Nanobody Design Against a RelE/ParE Family Toxin

A phenylalanine near the N-terminus was the only aromatic residue in the binding site studied here, lying on a loop beside a largely aliphatic helical surface bordered by charged side chains. The target was a type II toxin-antitoxin system toxin of the RelE/ParE family from Pseudomonadota, and the binder was a 125-residue nanobody. All structures and binding effects described below were predicted by computation, and none was measured in a laboratory.

Target sequence: MIGFTARAARQLQDLRQHFEYLERNEALKGLITAIGEAIEIIETQPGNGHPFPRPYPQLARAGRLWVKAGRYWVGYRLSRPPVIVAVFYDQADIPGHL

Starting nanobody sequence: QVQLVESGGGVVQTGDSLMLSCTVSGHSLDTLTMGWFRQTPRKQREFVAAILPSAIVTIYGNSVKGRFTVSRDNAKNMVYLRMNSLKPEDTAVYFCAVLLPEGYISPHPADYEYWGQGTQVTVSS

The two are predicted to dock like this:
Amino acid sequence: MIGFTARAARQLQDLRQHFEYLERNEALKGLITAIGEAIEIIETQPGNGHPFPRPYPQLARAGRLWVKAGRYWVGYRLSRPPVIVAVFYDQADIPGHL
Amino acid sequence: QVQLVESGGGVVQTGDSLMLSCTVSGHSLDTLTMGWFRQTPRKQREFVAAILPSAIVTIYGNSVKGRFTVSRDNAKNMVYLRMNSLKPEDTAVYFCAVLLPEGYISPHPADYEYWGQGTQVTVSS
């Protein structure tokens, strides 16, 4: 079982609406694929995430891990069950205050 | 009380496509994570696919990735499983199921609360 915070669910909704508005169907398929891959990695190997997304080491926090899937970084809490707390497009400017 | 009814099963040939439907009643689909599972007589239920309320979060069993697509129509309170490139090993009873905790998704049948009666899919060689 994998959970999503309300913030993470909202980030996914916003990305979907953005790609739909711009008619970026391949980007939308890429997002769907990436989130599915991230869930599989977290479900099978929850302890193997990175301590931070590699371009942004300032996002390191105790109890938070990251997986890269496609063009996305997916942040999660290592809890029982794990909970996805953030989803970022790799080319986005990720603020240090996340 | 949530009730689930699968439909669209039948007998098809290897290589055919089929779409299963799951009608949900007694609850709005808007907050429900839905799963598809399948079972043969001597085996435990196998995970096929699951989909979050947002429809963007989907996961698939390894044996069906790239061939099957799960989707939902919240306005019609329906969930779908499109099965392409069917093989004899896809022969099973297919079940839809509801995972109640909002914001969660799982490949594990033990996490699902409500189950349909199932629909038979038979793929001839």

Residues are numbered sequentially along each chain, without an antibody numbering scheme. In the starting model, the binder's CDR2 lay against the target's F4 and the helical residues L12, R16, L31, I32, I35 and I39. CDR3 ran along the target's N-terminal loop and also reached P81 and E43, while framework K65 formed a salt bridge with the target's E40. Each candidate was made from, and compared with, the parent sequence, meaning the best design up to that point. Substitutions always refer to the binder.

(1) T58I+P107G was predicted to bind worse than the starting design. In CDR2, isoleucine settled against the target's I32, which threonine had only grazed. In CDR3, however, glycine gave up the proline's contact with the target's E43, and the neighboring H108 lost its hydrogen bond to that glutamate. A more flexible CDR3 may have cost more than the new hydrophobic contact supplied.

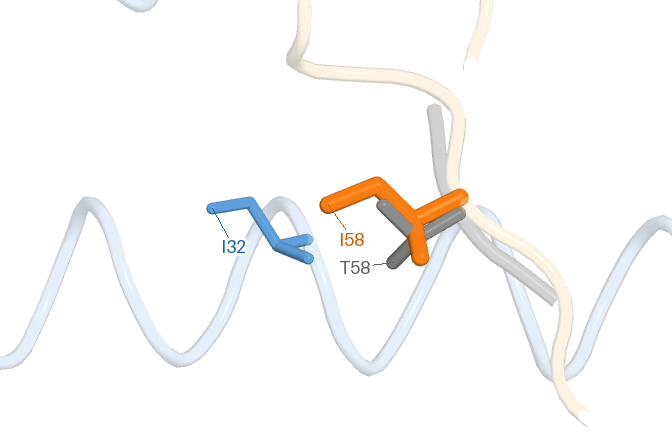
T58I beside the target's I32, with the old side chain in gray, the new one in orange and target residues in blue. Only one of the repeated predictions is pictured each time, with dashes for its possible hydrogen bonds; the text goes by what most predictions agree on, which may be fewer bonds.

(2) V57I+T58S, both in CDR2, was computed to be unfavorable. The larger I57 kept its contacts with the target's F4 and I35 and added L12, while S58 only brushed I32, much as threonine had. The contacts offered no clear reason for the decline, and the starting design remained the parent sequence.

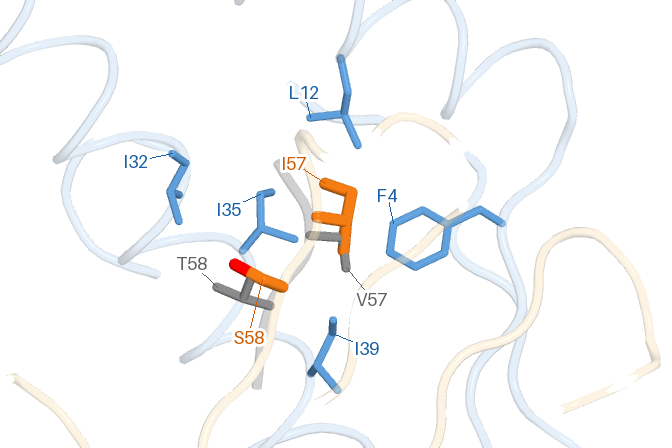
V57I+T58S with the target's F4, L12, I32, I35 and I39.

(3) S54N+T58I was superior by the score and became the parent sequence. In CDR2, N54 preserved the backbone hydrogen bond that serine had made to the target's R16. I58 again rested against the target's I32, while the binder's I56 lost its contact there. A nonpolar side chain plausibly suited that aliphatic patch better than threonine, although neither substitution was tested alone.

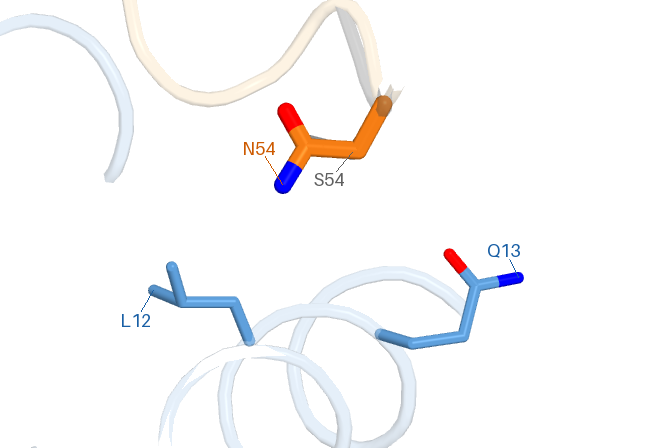
S54N near the target's L12 and Q13.

(4) The single substitution G103H was predicted to bind far worse. In the parent sequence, this CDR3 glycine formed a main-chain hydrogen bond with the backbone of the target's F4; with histidine, the complex could not be modelled reliably. The ring may have been too bulky for such a close approach of the two chains.

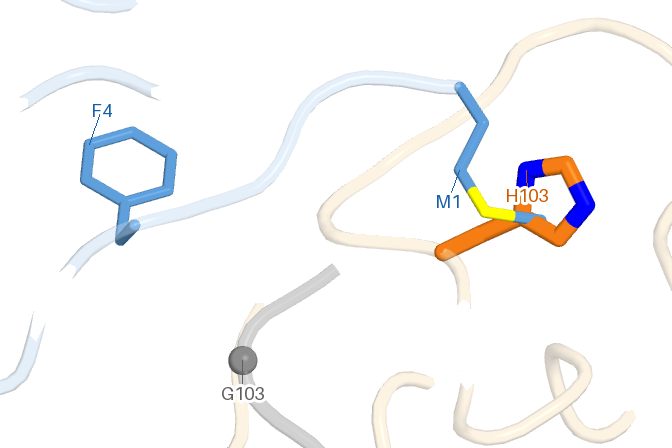
G103H laid onto the parent's pose, with the target's M1 and F4.

(5) I56E+I58Q was computed to be strongly unfavorable. The binder's I56 had contacted the target's L12, R16 and L31, and I58 had covered I32, but the candidate yielded no dependable binding geometry. Burying charged and polar groups against these mostly hydrophobic residues was probably costly, even with R16 nearby as a possible partner for glutamate.

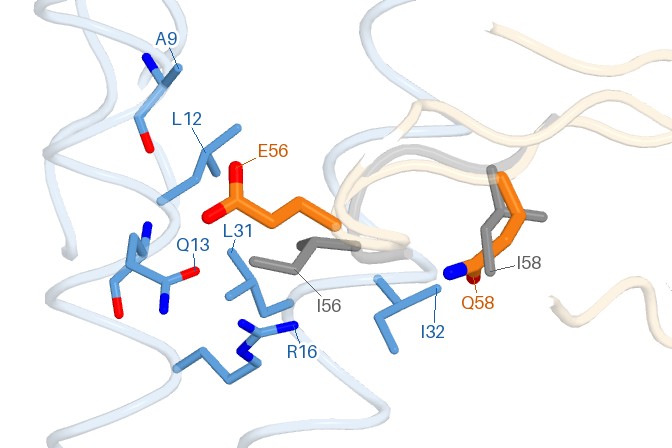
I56E+I58Q laid onto the parent's pose, with the target's A9, L12, Q13, R16, L31 and I32.

(6) By the score, I56V+I59L+L99P was far inferior. The CDR2 contacts persisted, with V56 against the target's L12, R16 and L31, and L59 against I39. In CDR3, proline lost the faint contact of L99 with the target's M1, which the binder's P101 now met. These modest shifts did not explain so large a decline, though proline might have strained the base of the loop.

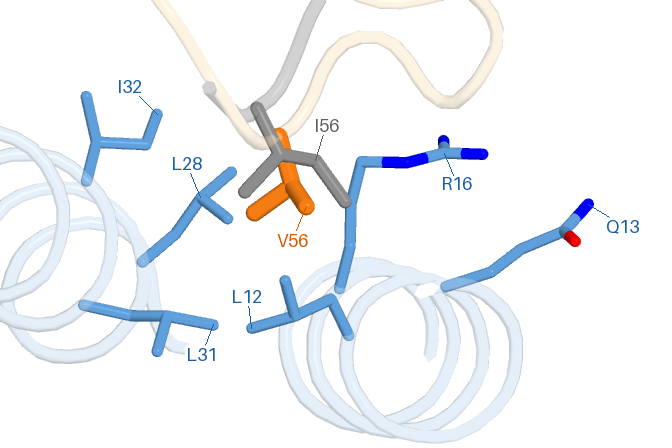
I56V among the target's L12, Q13, R16, L28, L31 and I32.

(7) I56L alone was predicted to bind better and was carried forward. Leucine retained the contacts with the target's L12 and R16 but exchanged L31 for I32. Because the two side chains are isomers, the gain presumably reflected how the branching fitted between the helices in this background.

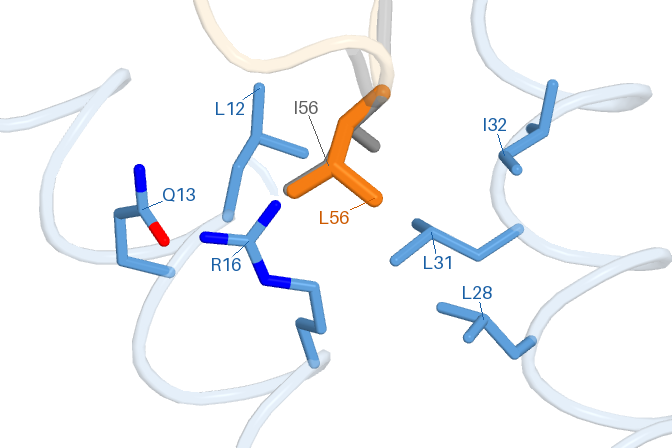
I56L among the target's L12, Q13, R16, L28, L31 and I32.

(8) For A55G+G103N, the computed effect was strongly unfavorable, and the nanobody adopted a different pose. G55 in CDR2 lost the alanine's marginal contact with the target's I32. N103 left the target's F4, lying instead against Q11, L15 and V87 and hydrogen-bonding to the backbones of V87 and Y89. These contacts belonged to another binding arrangement and revealed little about asparagine at the original site.

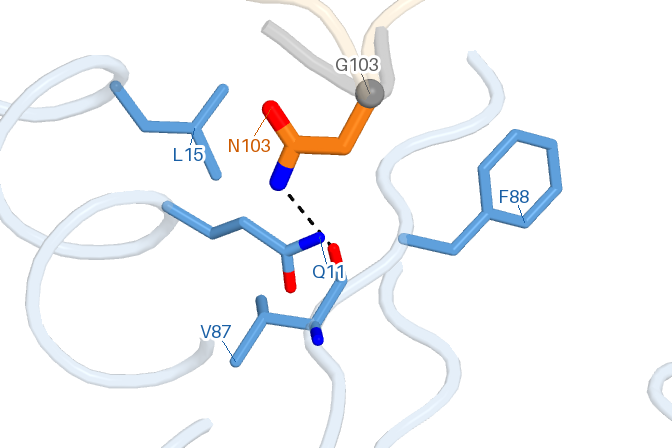
G103N with the target's Q11, L15, V87 and F88, the parent being laid onto the candidate's pose.

(9) N54L+H108R was inferior by the score. L54 lay against the target's L12 and Q13, and the binder's L52 closed onto F4, but the backbone hydrogen bond to R16 disappeared. In CDR3, R108 lost the histidine's hydrogen bond to the target's E43 and merely skimmed M1, forming no salt bridge despite its charge. The added packing apparently did not repay the polar losses.

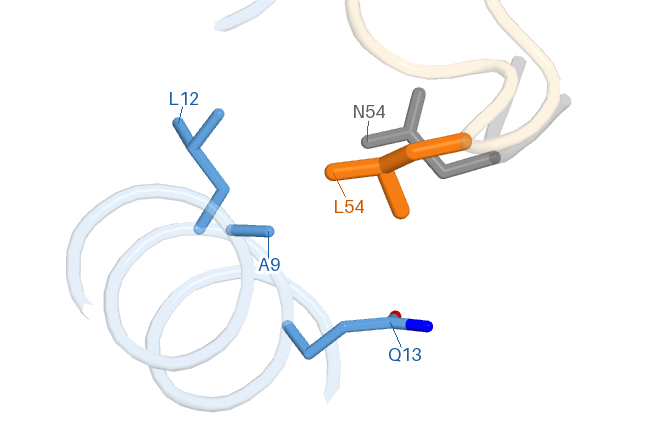
N54L near the target's A9, L12 and Q13.

(10) I59T+Y104K+S106Y was predicted to bind much worse, and no trustworthy complex emerged. In the parent sequence, I59 had met the target's I39, Y104 had spread over M1, I2, G3 and P81, and S106 had touched M1. Losing hydrophobic surface at positions 59 and 104, or crowding at 106, could each have contributed.

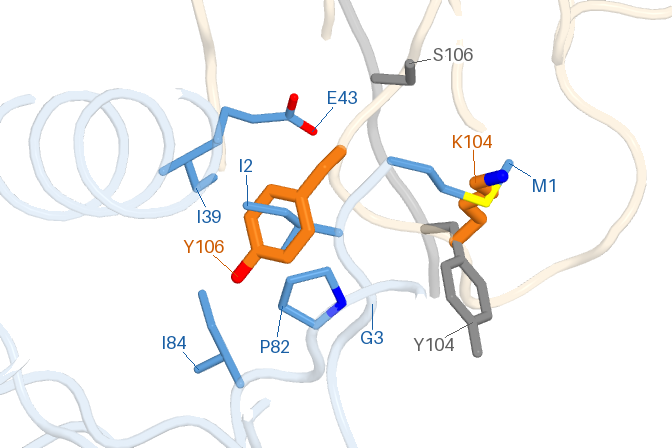
Y104K+S106Y laid onto the parent's pose, with the target's M1, I2, G3, I39, E43, P82 and I84.

(11) L52F+I105L+D111Y was likewise computed to be highly unfavorable, leaving the binder's placement uncertain. L52 in CDR2 had lightly touched the target's F4, while in CDR3 I105 had paired backbone to backbone with I2, and D111 had rested against M1. The new aromatic rings may have crowded the target's N-terminal loop, but the individual effects could not be separated.

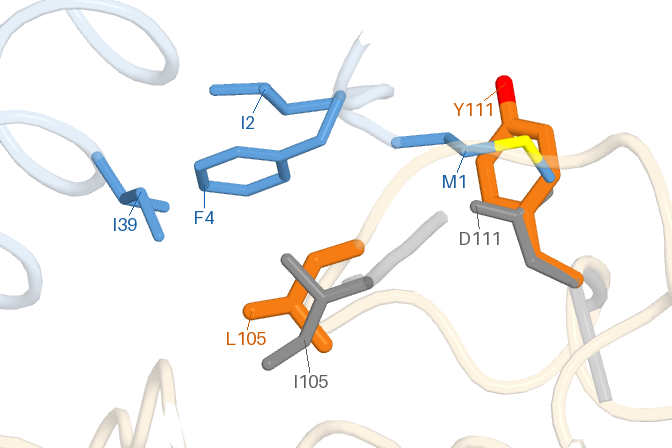
I105L+D111Y laid onto the parent's pose, with the target's M1, I2, F4 and I39.

(12) N54L+P107T was far inferior by the score. Threonine replaced the proline's packing with a hydrogen bond to the target's E43, but H108 lost its own. L54 gave up the bond to the target's R16 and scarcely reached Q13. Although the binder's L52 gained contact with F4, L56 withdrew from L12 and I58 from I32, suggesting that CDR2 had loosened from the helices.

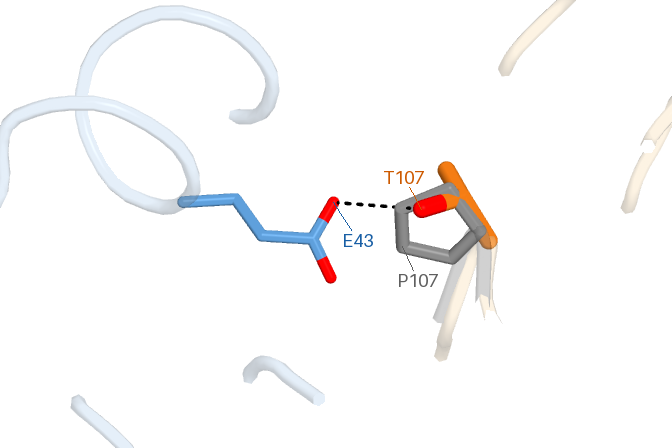
P107T beside the target's E43.

(13) The candidate I58V+Y104G was predicted to bind far worse and could not be positioned with confidence. Valine shortened the side chain that had covered the target's I32, and glycine removed the ring that had lain across M1, I2, G3 and P81. Loss of the tyrosine was the more drastic chemical change and the likelier cause, though it was not isolated.

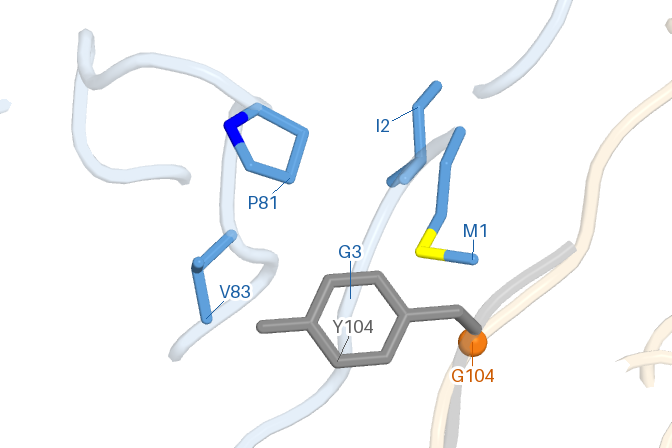
Y104G with the target's M1, I2, G3, P81 and V83.

(14) L56V+G103N+P107R was computed to be favorable and became the parent sequence. R107 kept the proline's packing against the target's E43 and added a salt bridge. N103 retained the main-chain bond with the target's F4 while also packing against that residue, and V56 held L12 and R16, trading I32 for L31. Elsewhere, the binder's L52 closed onto F4, and N54 gained contact with Q13 and a hydrogen bond to the backbone of A9. Y104 lost its contact with I2, and H108 its bond to E43. The salt bridge was a plausible contributor, but credit belonged to the combination. Both V56 and N103 had appeared in unfavorable candidates, so their effects probably depended on the accompanying substitutions.

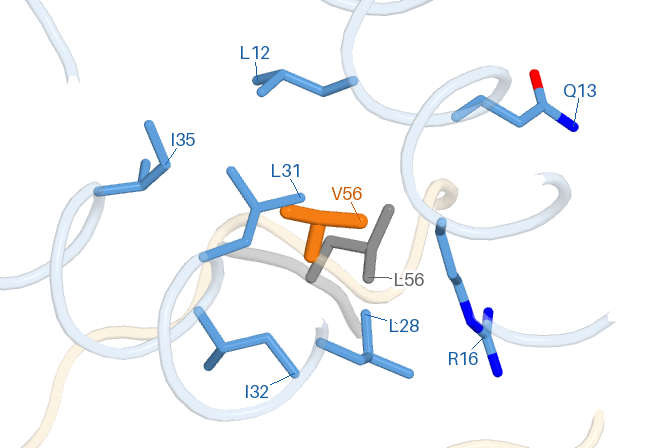
L56V among the target's L12, Q13, R16, L28, L31, I32 and I35.

(15) N54D+R107I was much inferior by the score and was discarded. D54 kept the backbone bond to the target's R16 but lost the interactions with A9 and Q13, consistent with a carboxylate lacking the amide's hydrogen-bond donor. I107 could form no salt bridge and only grazed the target's E43. The binder's Y104 regained contact with I2, evidently without compensating.

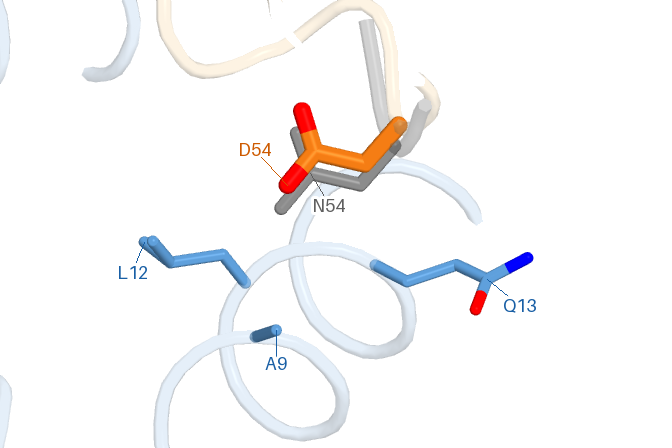
N54D near the target's A9, L12 and Q13.

(16) L52Y+Y104W+D111N was predicted to bind far worse, in a different pose. Y52 moved from the target's F4 to I32, T33 and G36, and N111 lost the contact with M1. W104 left M1, G3 and P81 for F4, L12, R16, L31, I32 and I35, the surface previously occupied by CDR2. The larger rings may have fitted the original arrangement poorly.

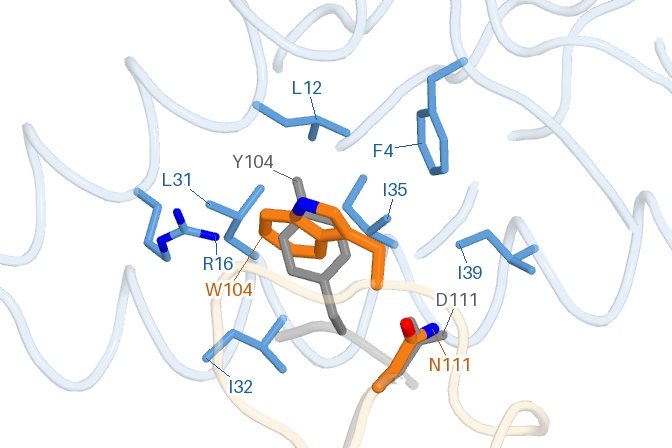
Y104W+D111N with the target's F4, L12, R16, L31, I32, I35 and I39, the parent being laid onto the candidate's pose.

The best design was candidate 14, which differed from the start by S54N+I56V+T58I+G103N+P107R. It was predicted to bind far better than the starting nanobody, with a confidently modelled interface.

Final nanobody sequence: QVQLVESGGGVVQTGDSLMLSCTVSGHSLDTLTMGWFRQTPRKQREFVAAILPNAVVIIYGNSVKGRFTVSRDNAKNMVYLRMNSLKPEDTAVYFCAVLLPENYISRHPADYEYWGQGTQVTVSS

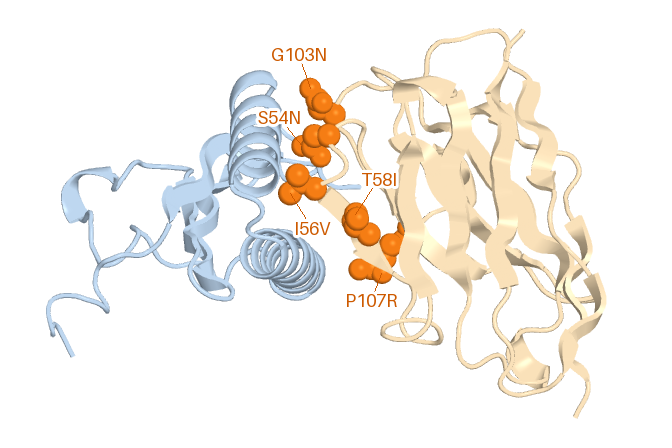
The whole final complex, with the target in pale blue, the binder in pale orange and side chains differing from the start as orange spheres.

Taken together, the predictions favored an aliphatic CDR2 against the target's hydrophobic surface: leucine at binder position 52 beside F4, valine or leucine at 56 against L12 and R16, valine at 57 against F4 and I35, and isoleucines at 58 and 59 against I32 and I39. At position 54 they favored asparagine, able to bond to the backbone of A9 while its main chain engaged R16. Along the target's N-terminal loop, the favored CDR3 kept backbone pairing through positions 103 and 105, with glycine or, in the final combination, asparagine at 103, and tyrosine at 104 over M1, G3 and P81. The target's E40 and E43 were met by the positive charges of K65 and R107.

The predictions argued against histidine at 103 and, less directly because the substitutions came in groups, against polar residues at 56, 58 and 59, leucine or aspartate at 54, aromatic rings at 52, replacement of Y104, and glycine, threonine or isoleucine at 107. New contacts obtained by shifting the whole pose were not favored over a closer fit in the original arrangement.